# Designing a nanobody against apolipoprotein(a)-like protein 2

The target, from human putative apolipoprotein(a)-like protein 2: GPSVQECYHSNGQSYRGTYFTTVTGRTCQAWSSMTPHQHSRTPEKYPNDGLISNYCRNPDCSAGPWCYTTDPNVRWEYCNLTRCSDDEGTVFVPLTVIPVPSLEDSFIQVA

The starting nanobody: QVQLVETGGGLVQPGGSLRLSCTASGFPVRLYAMNWVRQAPGKGLEWLSRIGALRGTTKYADSVKGRFTISRDNAKNTLYLQMNSLQPDDTAVYFCARDLEPGGSDGFDFDSWGQGTQVTVSS

The predicted pose of the binder on its target:
């Protein structure tokens, strides 16, 4: 069967899976909750971004799916998800793992 | 302990260029949305530009689009603002700031600010 590795496409704005754990193993806070972290990324304000339960999402065009954490000392983290590869049968390598001189990265001058 | 330090401000003639630097310590700039903001004499804060975490998606206020370019050097942990075609209305104290949200907040909800660097555009 297919790999159980959870992944997202592009920057994850279209990700609608049910993963809810951050890169450090923290559990996500629900988007409708204001505890422990008060915030403005609510399902009411962002009704089309899939802000359901505590699932990892990207409602704000960040680098990948993320969430507020249930740890009151850590406001948010990126989720423990990788970008999907479009190359079937090849090793999955997310773009964010390999530093490349892309147009976005080329705005950063190497002094 | 998080620290941001701006440098590169100064006096420049209209039409001139400057590059501002913001060196960060205590965190890696590649993991945070980072912003440039300015405050002209006697005026409120004006948001200018943001660069997003990791991939570095950029956004600009209409007042500076096409003239200013935000960038960063992750190896030097430094944020830059290249300012071209400067005019007297660009005279202000320029701040870099770390955003509270990974994609950027709706206001000036930044959790760390630099001390600012003065840019003066006059003939």

The site combines the target's aromatic strand residues W66, Y68, W76 and Y78 with loops carrying R41, R75 and the stretch from D60 to A63. In the binder's CDR3, P102 rests against target S62, W66 and W76, while E101 and D106 form salt bridges with target R75 and R41, respectively. Binder Y32 in CDR1 meets target W76, and binder L54 in CDR2 meets target A63. Numbering is sequential along each chain and follows no antibody scheme.

Every structure and binding outcome here comes from computation, not experiment. Each candidate is built on the running best, initially the starting nanobody, and all changes are to the binder.

1. Q: What do L54F and R55G do in CDR2, where L54 touches target A63 and R55 grazes target S10 and D105? A: Predicted binding is about the same, so neither is kept. The binder shifts, and F54 spreads across target N11, C61 to A63 and F92 to P94. This broader contact brings the pair no net gain.

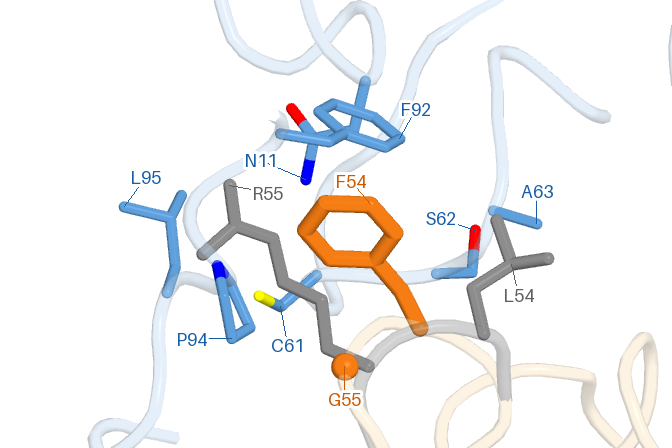
L54F and R55G near target N11, C61 and F92, with old side chains gray, new ones orange and target residues blue. Throughout, dashed lines are the polar contacts of just the one model drawn; the text counts only contacts that most of the models share.

2. Q: What about R55G with G56S and D99N, two positions that have no steady target contact? A: Predicted affinity is essentially unchanged, and the starting design stays. None of the new residues holds onto the target. Elsewhere, binder L31 gains contact with target Y78 while binder G104 loses its hydrogen bond to target R41, so gains and losses may cancel.

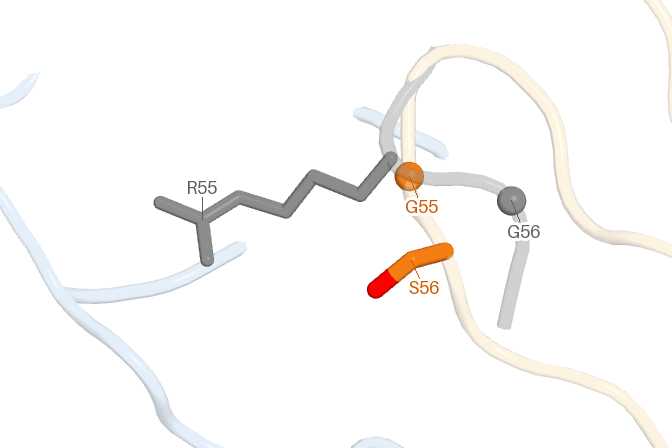
R55G and G56S, with no target residue close enough to draw.

3. Q: Binder G52 and T57 make no lasting contact, so what happens with the charged replacements G52R and T57D? A: Predicted binding is slightly weaker, and both are dropped. R52 hydrogen-bonds to the backbone of target D60 and P99 and lies against I98, while D57 only brushes the target. These added contacts do not explain the dip.

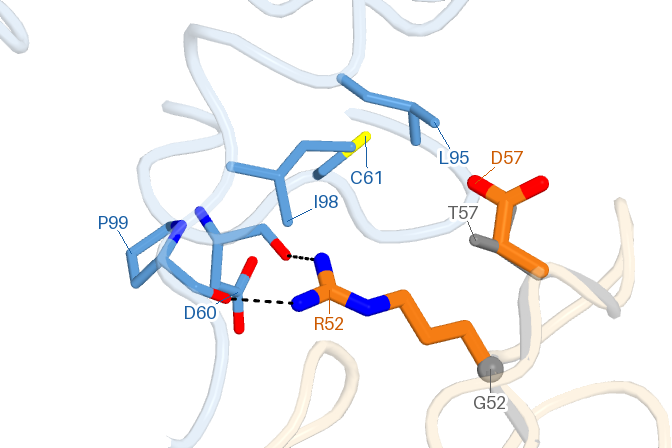
G52R and T57D near target D60, C61, I98 and P99, with the old binder laid onto the new pose.

4. Q: What if G52R, at a position without contacts, joins L54F, which replaces the leucine against target A63? A: Predicted affinity rises, making this the running best. F54 settles against target N11 and C61, and R52 lightly touches target D60 and C61. Binder E101 gains a salt bridge to target R41 but also nears the negative D60. Neither change helped in its earlier pairing, so the benefit may depend on the combination.

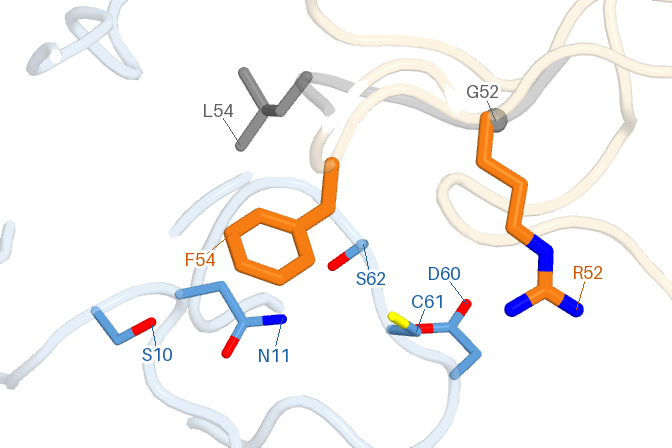
L54F and G52R near target N11, D60, C61 and S62.

5. Q: How do R52S and G56S fare, given that R52 only grazes target D60 and C61 and G56 has no steady partner? A: Predicted affinity falls slightly, and the running best stands. S52 retains a faint contact with target C61 alone. Arginine's longer reach may be worth a little, although it is not tested separately.

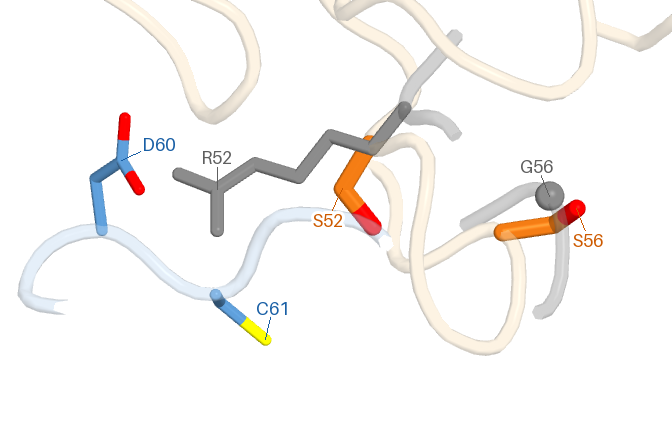
R52S and G56S beside target D60 and C61.

6. Q: What follows from Y32I, E101L and G103K? Y32 touches target W76, E101 bonds with target R41, R75 and Y68, and the G103 backbone hydrogen-bonds to target D60. A: Predicted binding is far weaker, and all are discarded. No reliable pose emerges. Leucine cannot replace glutamate's polar bonds, lysine may crowd the loop, and isoleucine removes a ring, so any of them could be responsible.

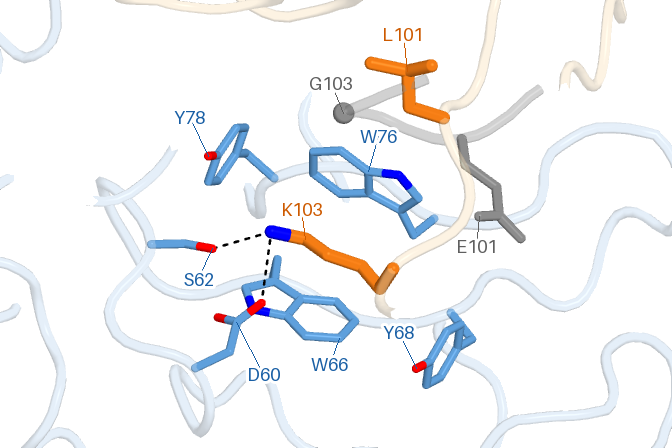
G103K and E101L with target D60, W66, Y68 and W76.

7. Q: What about P28T with R52S, where P28 lies against target V97 and R52 skims target D60 and C61? A: Predicted affinity falls sharply, so neither stays. T28 has no steady contact, and S52 only grazes target E104. In the shifted pose, binder F54 leaves target C61 and binder E101 loses its salt bridge to target R41. Since candidate 5 lost little with R52S, removing the proline may add to the cost here.

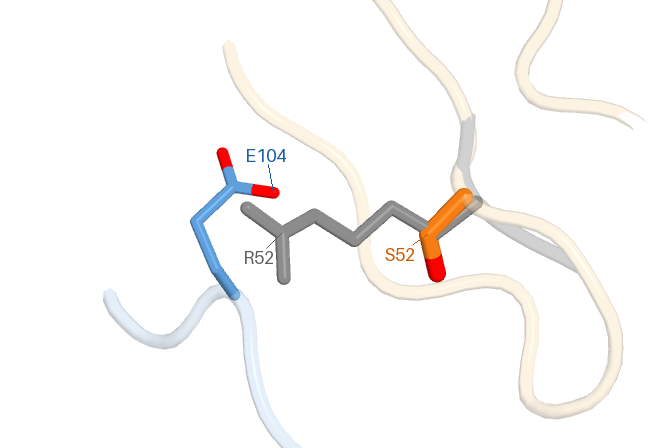
R52S near target E104, with the old binder laid onto the new pose.

8. Q: What do Y32H, T57D and E101D do together? Y32 meets target W76, T57 has no steady partner, and E101 bonds with target R41, R75 and Y68 while sitting near D60. A: Predicted binding is stronger, and all three enter the running best. H32 keeps the contact with target W76, and D57 brushes target C61. D101 holds target Y68 and R75, but no longer pairs with R41 or crowds D60. Binder A53 also reaches target S62. The shorter acid plausibly eases repulsion, though the gain belongs to the group.

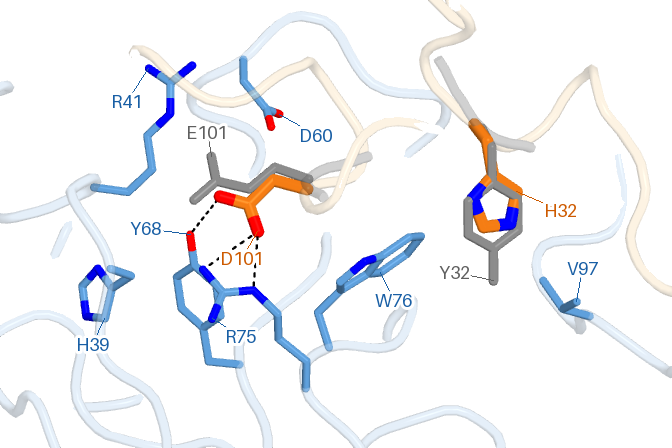
E101D and Y32H among target R41, D60, Y68, R75 and W76.

9. Q: With R30 against target V93 and D101 bonded to target Y68 and R75, what comes of R30S and D101E? A: Predicted affinity falls, and both are set aside. S30 loses contact with the target. E101 keeps the aspartate's bonds but again approaches target D60, and binder G104 loses its hydrogen bond to target R41. This fits a preference for the shorter acid, although R30S may contribute too.

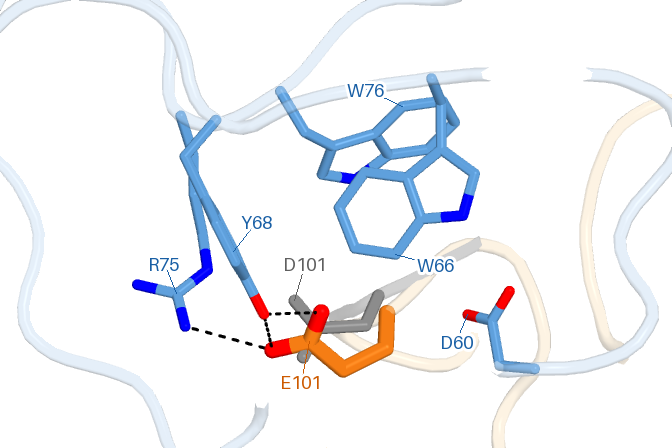
D101E beside target D60, Y68 and R75.

10. Q: How do H32W and L100Q fare, where H32 touches target W76 and L100 leans on target R75 while its backbone bonds to W76? A: Predicted binding is much weaker, leaving the running best unchanged. Both replacements keep those contacts, and W32 adds target P101. However, binder L31 loses target Y78, and binder A53 loses target S62. The bulky tryptophan may displace its neighbours, but glutamine's role cannot be separated.

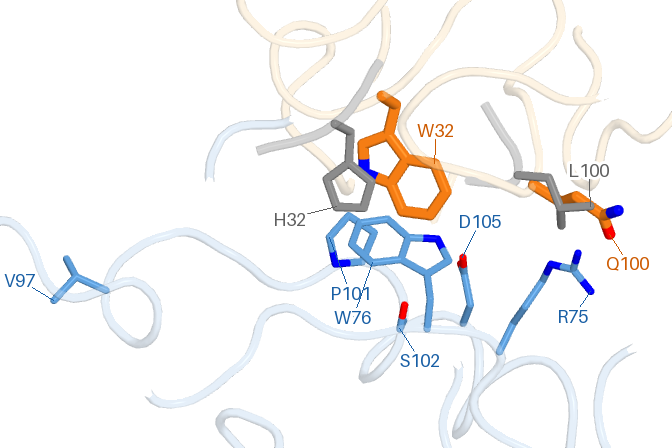
H32W and L100Q near target R75, W76 and P101.

11. Q: What happens with L31V and H32M in CDR1? L31 meets target Y78 through both packing and a backbone hydrogen bond, and H32 sits against target W76. A: Predicted affinity falls steeply, and neither is kept. The binder cannot be placed with confidence. Valine's shorter reach or the loss of a ring at position 32 might undermine the fit against these aromatics.

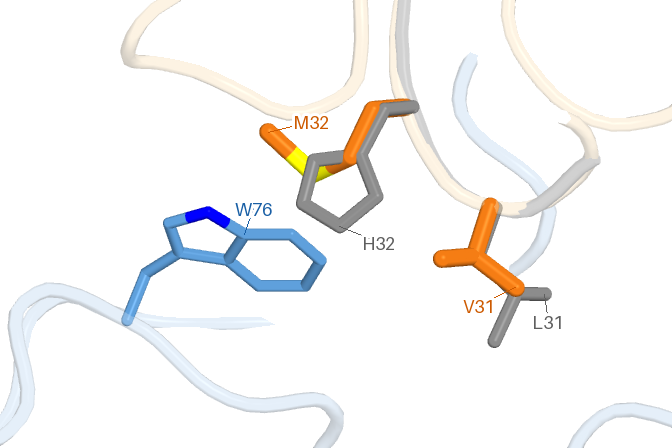
L31V and H32M with target W76.

12. Q: What about R55G and S105T, when R55 only grazes target S10 and S105 has no steady contact? A: Predicted binding is stronger, and both are carried forward. Neither new residue steadily touches the target, but the pose shifts. Binder R52 presses against target D60, binder D57 rests on target C61, and binder F54 forms a backbone hydrogen bond with that cysteine. Glycine's flexibility may help CDR2 settle, but earlier candidates with R55G gained nothing, so the surrounding sequence or S105T may matter.

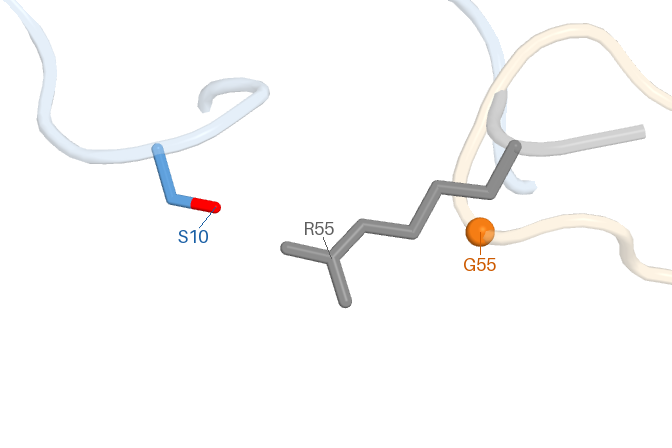
R55G near target S10.

13. Q: What is the effect of P28T, H32Y and F108L, where P28 skims target I98, H32 meets target W76 and F108 has no steady partner? A: Predicted affinity falls a little, so none is adopted. Y32 still meets target W76, T28 grazes target E104, and L108 makes no lasting contact. Binder R30 trades target V93 for F107 and I108. The contacts offer no clear cause for the small loss.

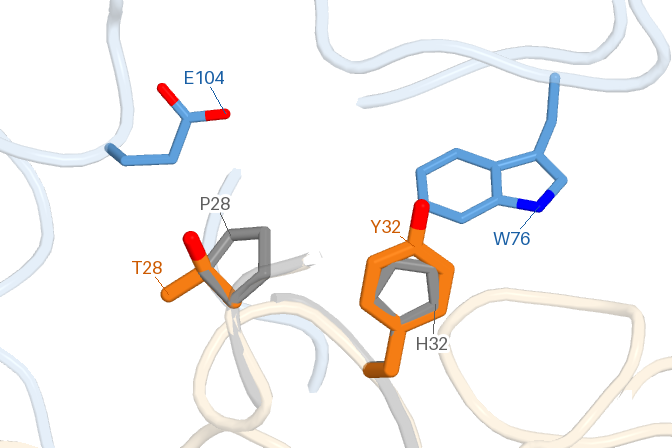
P28T and H32Y with target W76 and E104.

14. Q: What do R52S and D57P do? R52 lies against target D60 and C61 and hydrogen-bonds to the D60 backbone, while D57 touches target C61. A: Predicted binding is far weaker, and the running best holds. The binder takes a different pose, with S52 just brushing target C61 and P57 against target C61 and F107. Losing arginine's hold, stiffening the backbone with proline, or both could unseat CDR2.

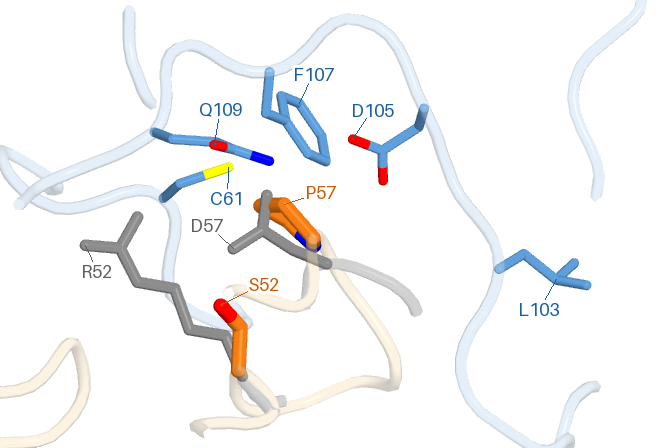
D57P and R52S near target C61 and F107, with the old binder laid onto the new pose.

15. Q: P102 nestles against target W66 and W76, while F110 has no steady contact, so what comes of P102W and F110Y? A: There is a large fall in predicted affinity, and both are dropped. No dependable pose is found. The likelier cause is P102W, since a compact proline suits a space between tryptophans and helps shape the loop, but it is not tested alone.

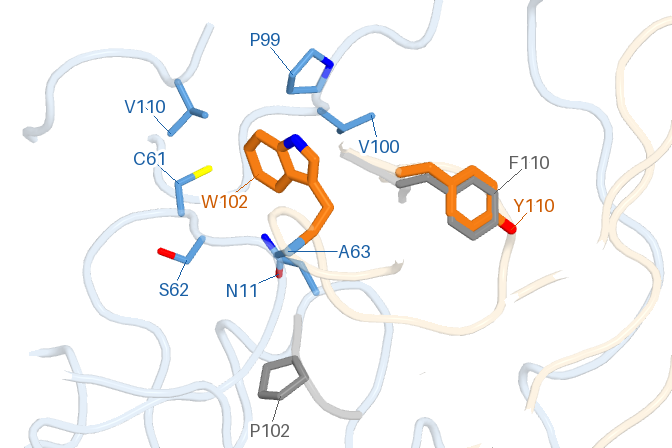
P102W and F110Y with target N11, C61, S62 and V100, with the old binder laid onto the new pose.

16. Q: How about P28T and F54M? P28 grazes target I98, while F54 rests on target N11 and C61 and bonds to the C61 backbone. A: Predicted binding is much weaker, and neither survives. T28 has no steady contact, M54 moves to target A63 and V93, and binder R52 loses its packing against target D60 and C61. The phenyl ring may help position CDR2, though P28T also appears in other losing candidates.

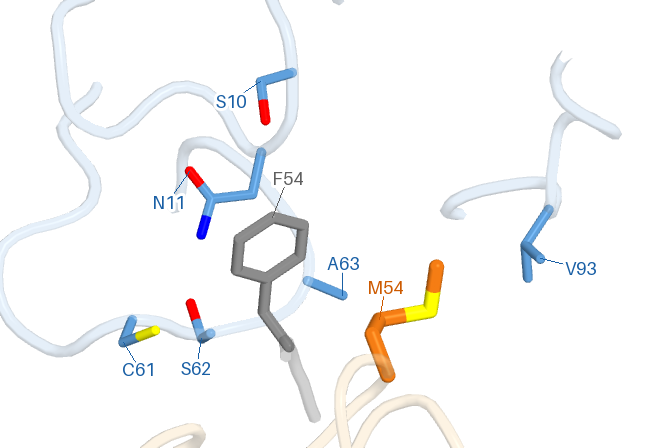
F54M among target N11, C61, A63 and V93.

17. Q: What happens with R52S and F108L, where R52 holds target D60 and C61 and F108 lacks a steady partner? A: Predicted affinity falls, and the changes are left behind. L108 gains packing and a backbone hydrogen bond with target V110. S52, however, only skims target C61, and binder D57 loses its packing there. The loss probably reflects a looser hold by CDR2, consistent with the other R52S candidates.

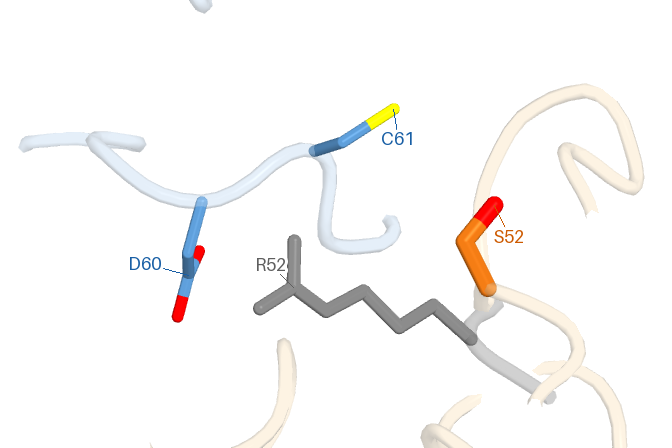
R52S beside target D60 and C61.

18. Q: What do the reversions H32Y and F54L do, with H32 on target W76 and F54 on target N11 and C61? A: Predicted binding is far weaker, so neither is kept. Y32 retains target W76, but L54 returns to target A63, and binder R52 no longer lies snugly against target D60 and C61. Candidate 13 lost little with H32Y, which suggests that removing the phenyl ring is the larger problem.

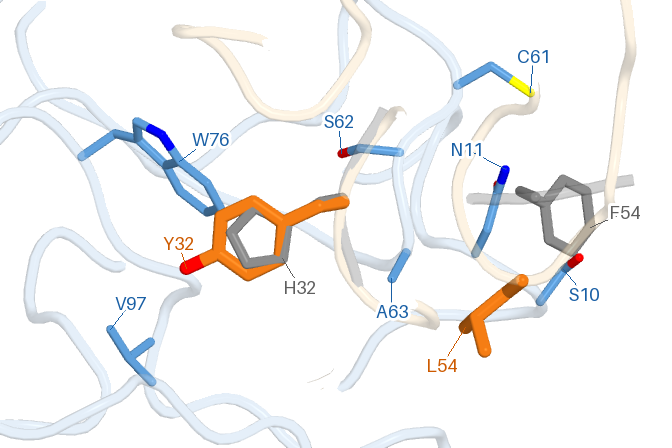
F54L and H32Y near target N11, C61, A63 and W76.

The best design overall is candidate 12, carrying Y32H, G52R, L54F, R55G, T57D, E101D and S105T. Its predicted binding is far stronger than the starting nanobody's, and its interface is modelled with confidence.

Its sequence: QVQLVETGGGLVQPGGSLRLSCTASGFPVRLHAMNWVRQAPGKGLEWLSRIRAFGGDTKYADSVKGRFTISRDNAKNTLYLQMNSLQPDDTAVYFCARDLDPGGTDGFDFDSWGQGTQVTVSS

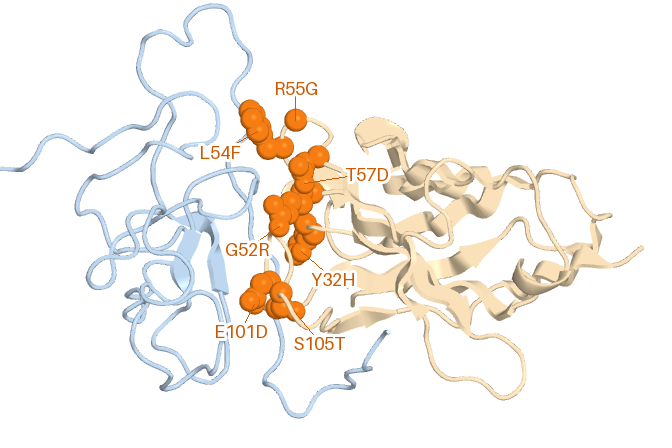
The whole final complex, with the target pale blue, the binder pale orange and side chains that differ from the start as orange spheres.

The predictions favor a CDR3 that fits compactly against this target's aromatics and matches the nearby charges. That means proline at binder 102 against target W66 and W76, and an acid at binder 101 for target Y68 and R75, probably aspartate to stay clear of D60. Binder L100, G103 and G104 supply backbone hydrogen bonds, while binder D106 pairs with target K45 and hydrogen-bonds to Y46.

In CDR2, they favor arginine at 52 together with phenylalanine at 54, covering target D60, C61 and N11, with binder A53 and D57 alongside. In CDR1, they favor leucine at 31 against target Y78 and a modest ring such as histidine at 32 against target W76.

The changes to avoid, by these predictions, are serine at binder 52, leucine or methionine in place of F54, tryptophan or a non-aromatic residue at 32, threonine at 28, loss of the acid at 101, and bulk at 102 or 103. Every change was tried alongside others, so these preferences are inferences from combinations.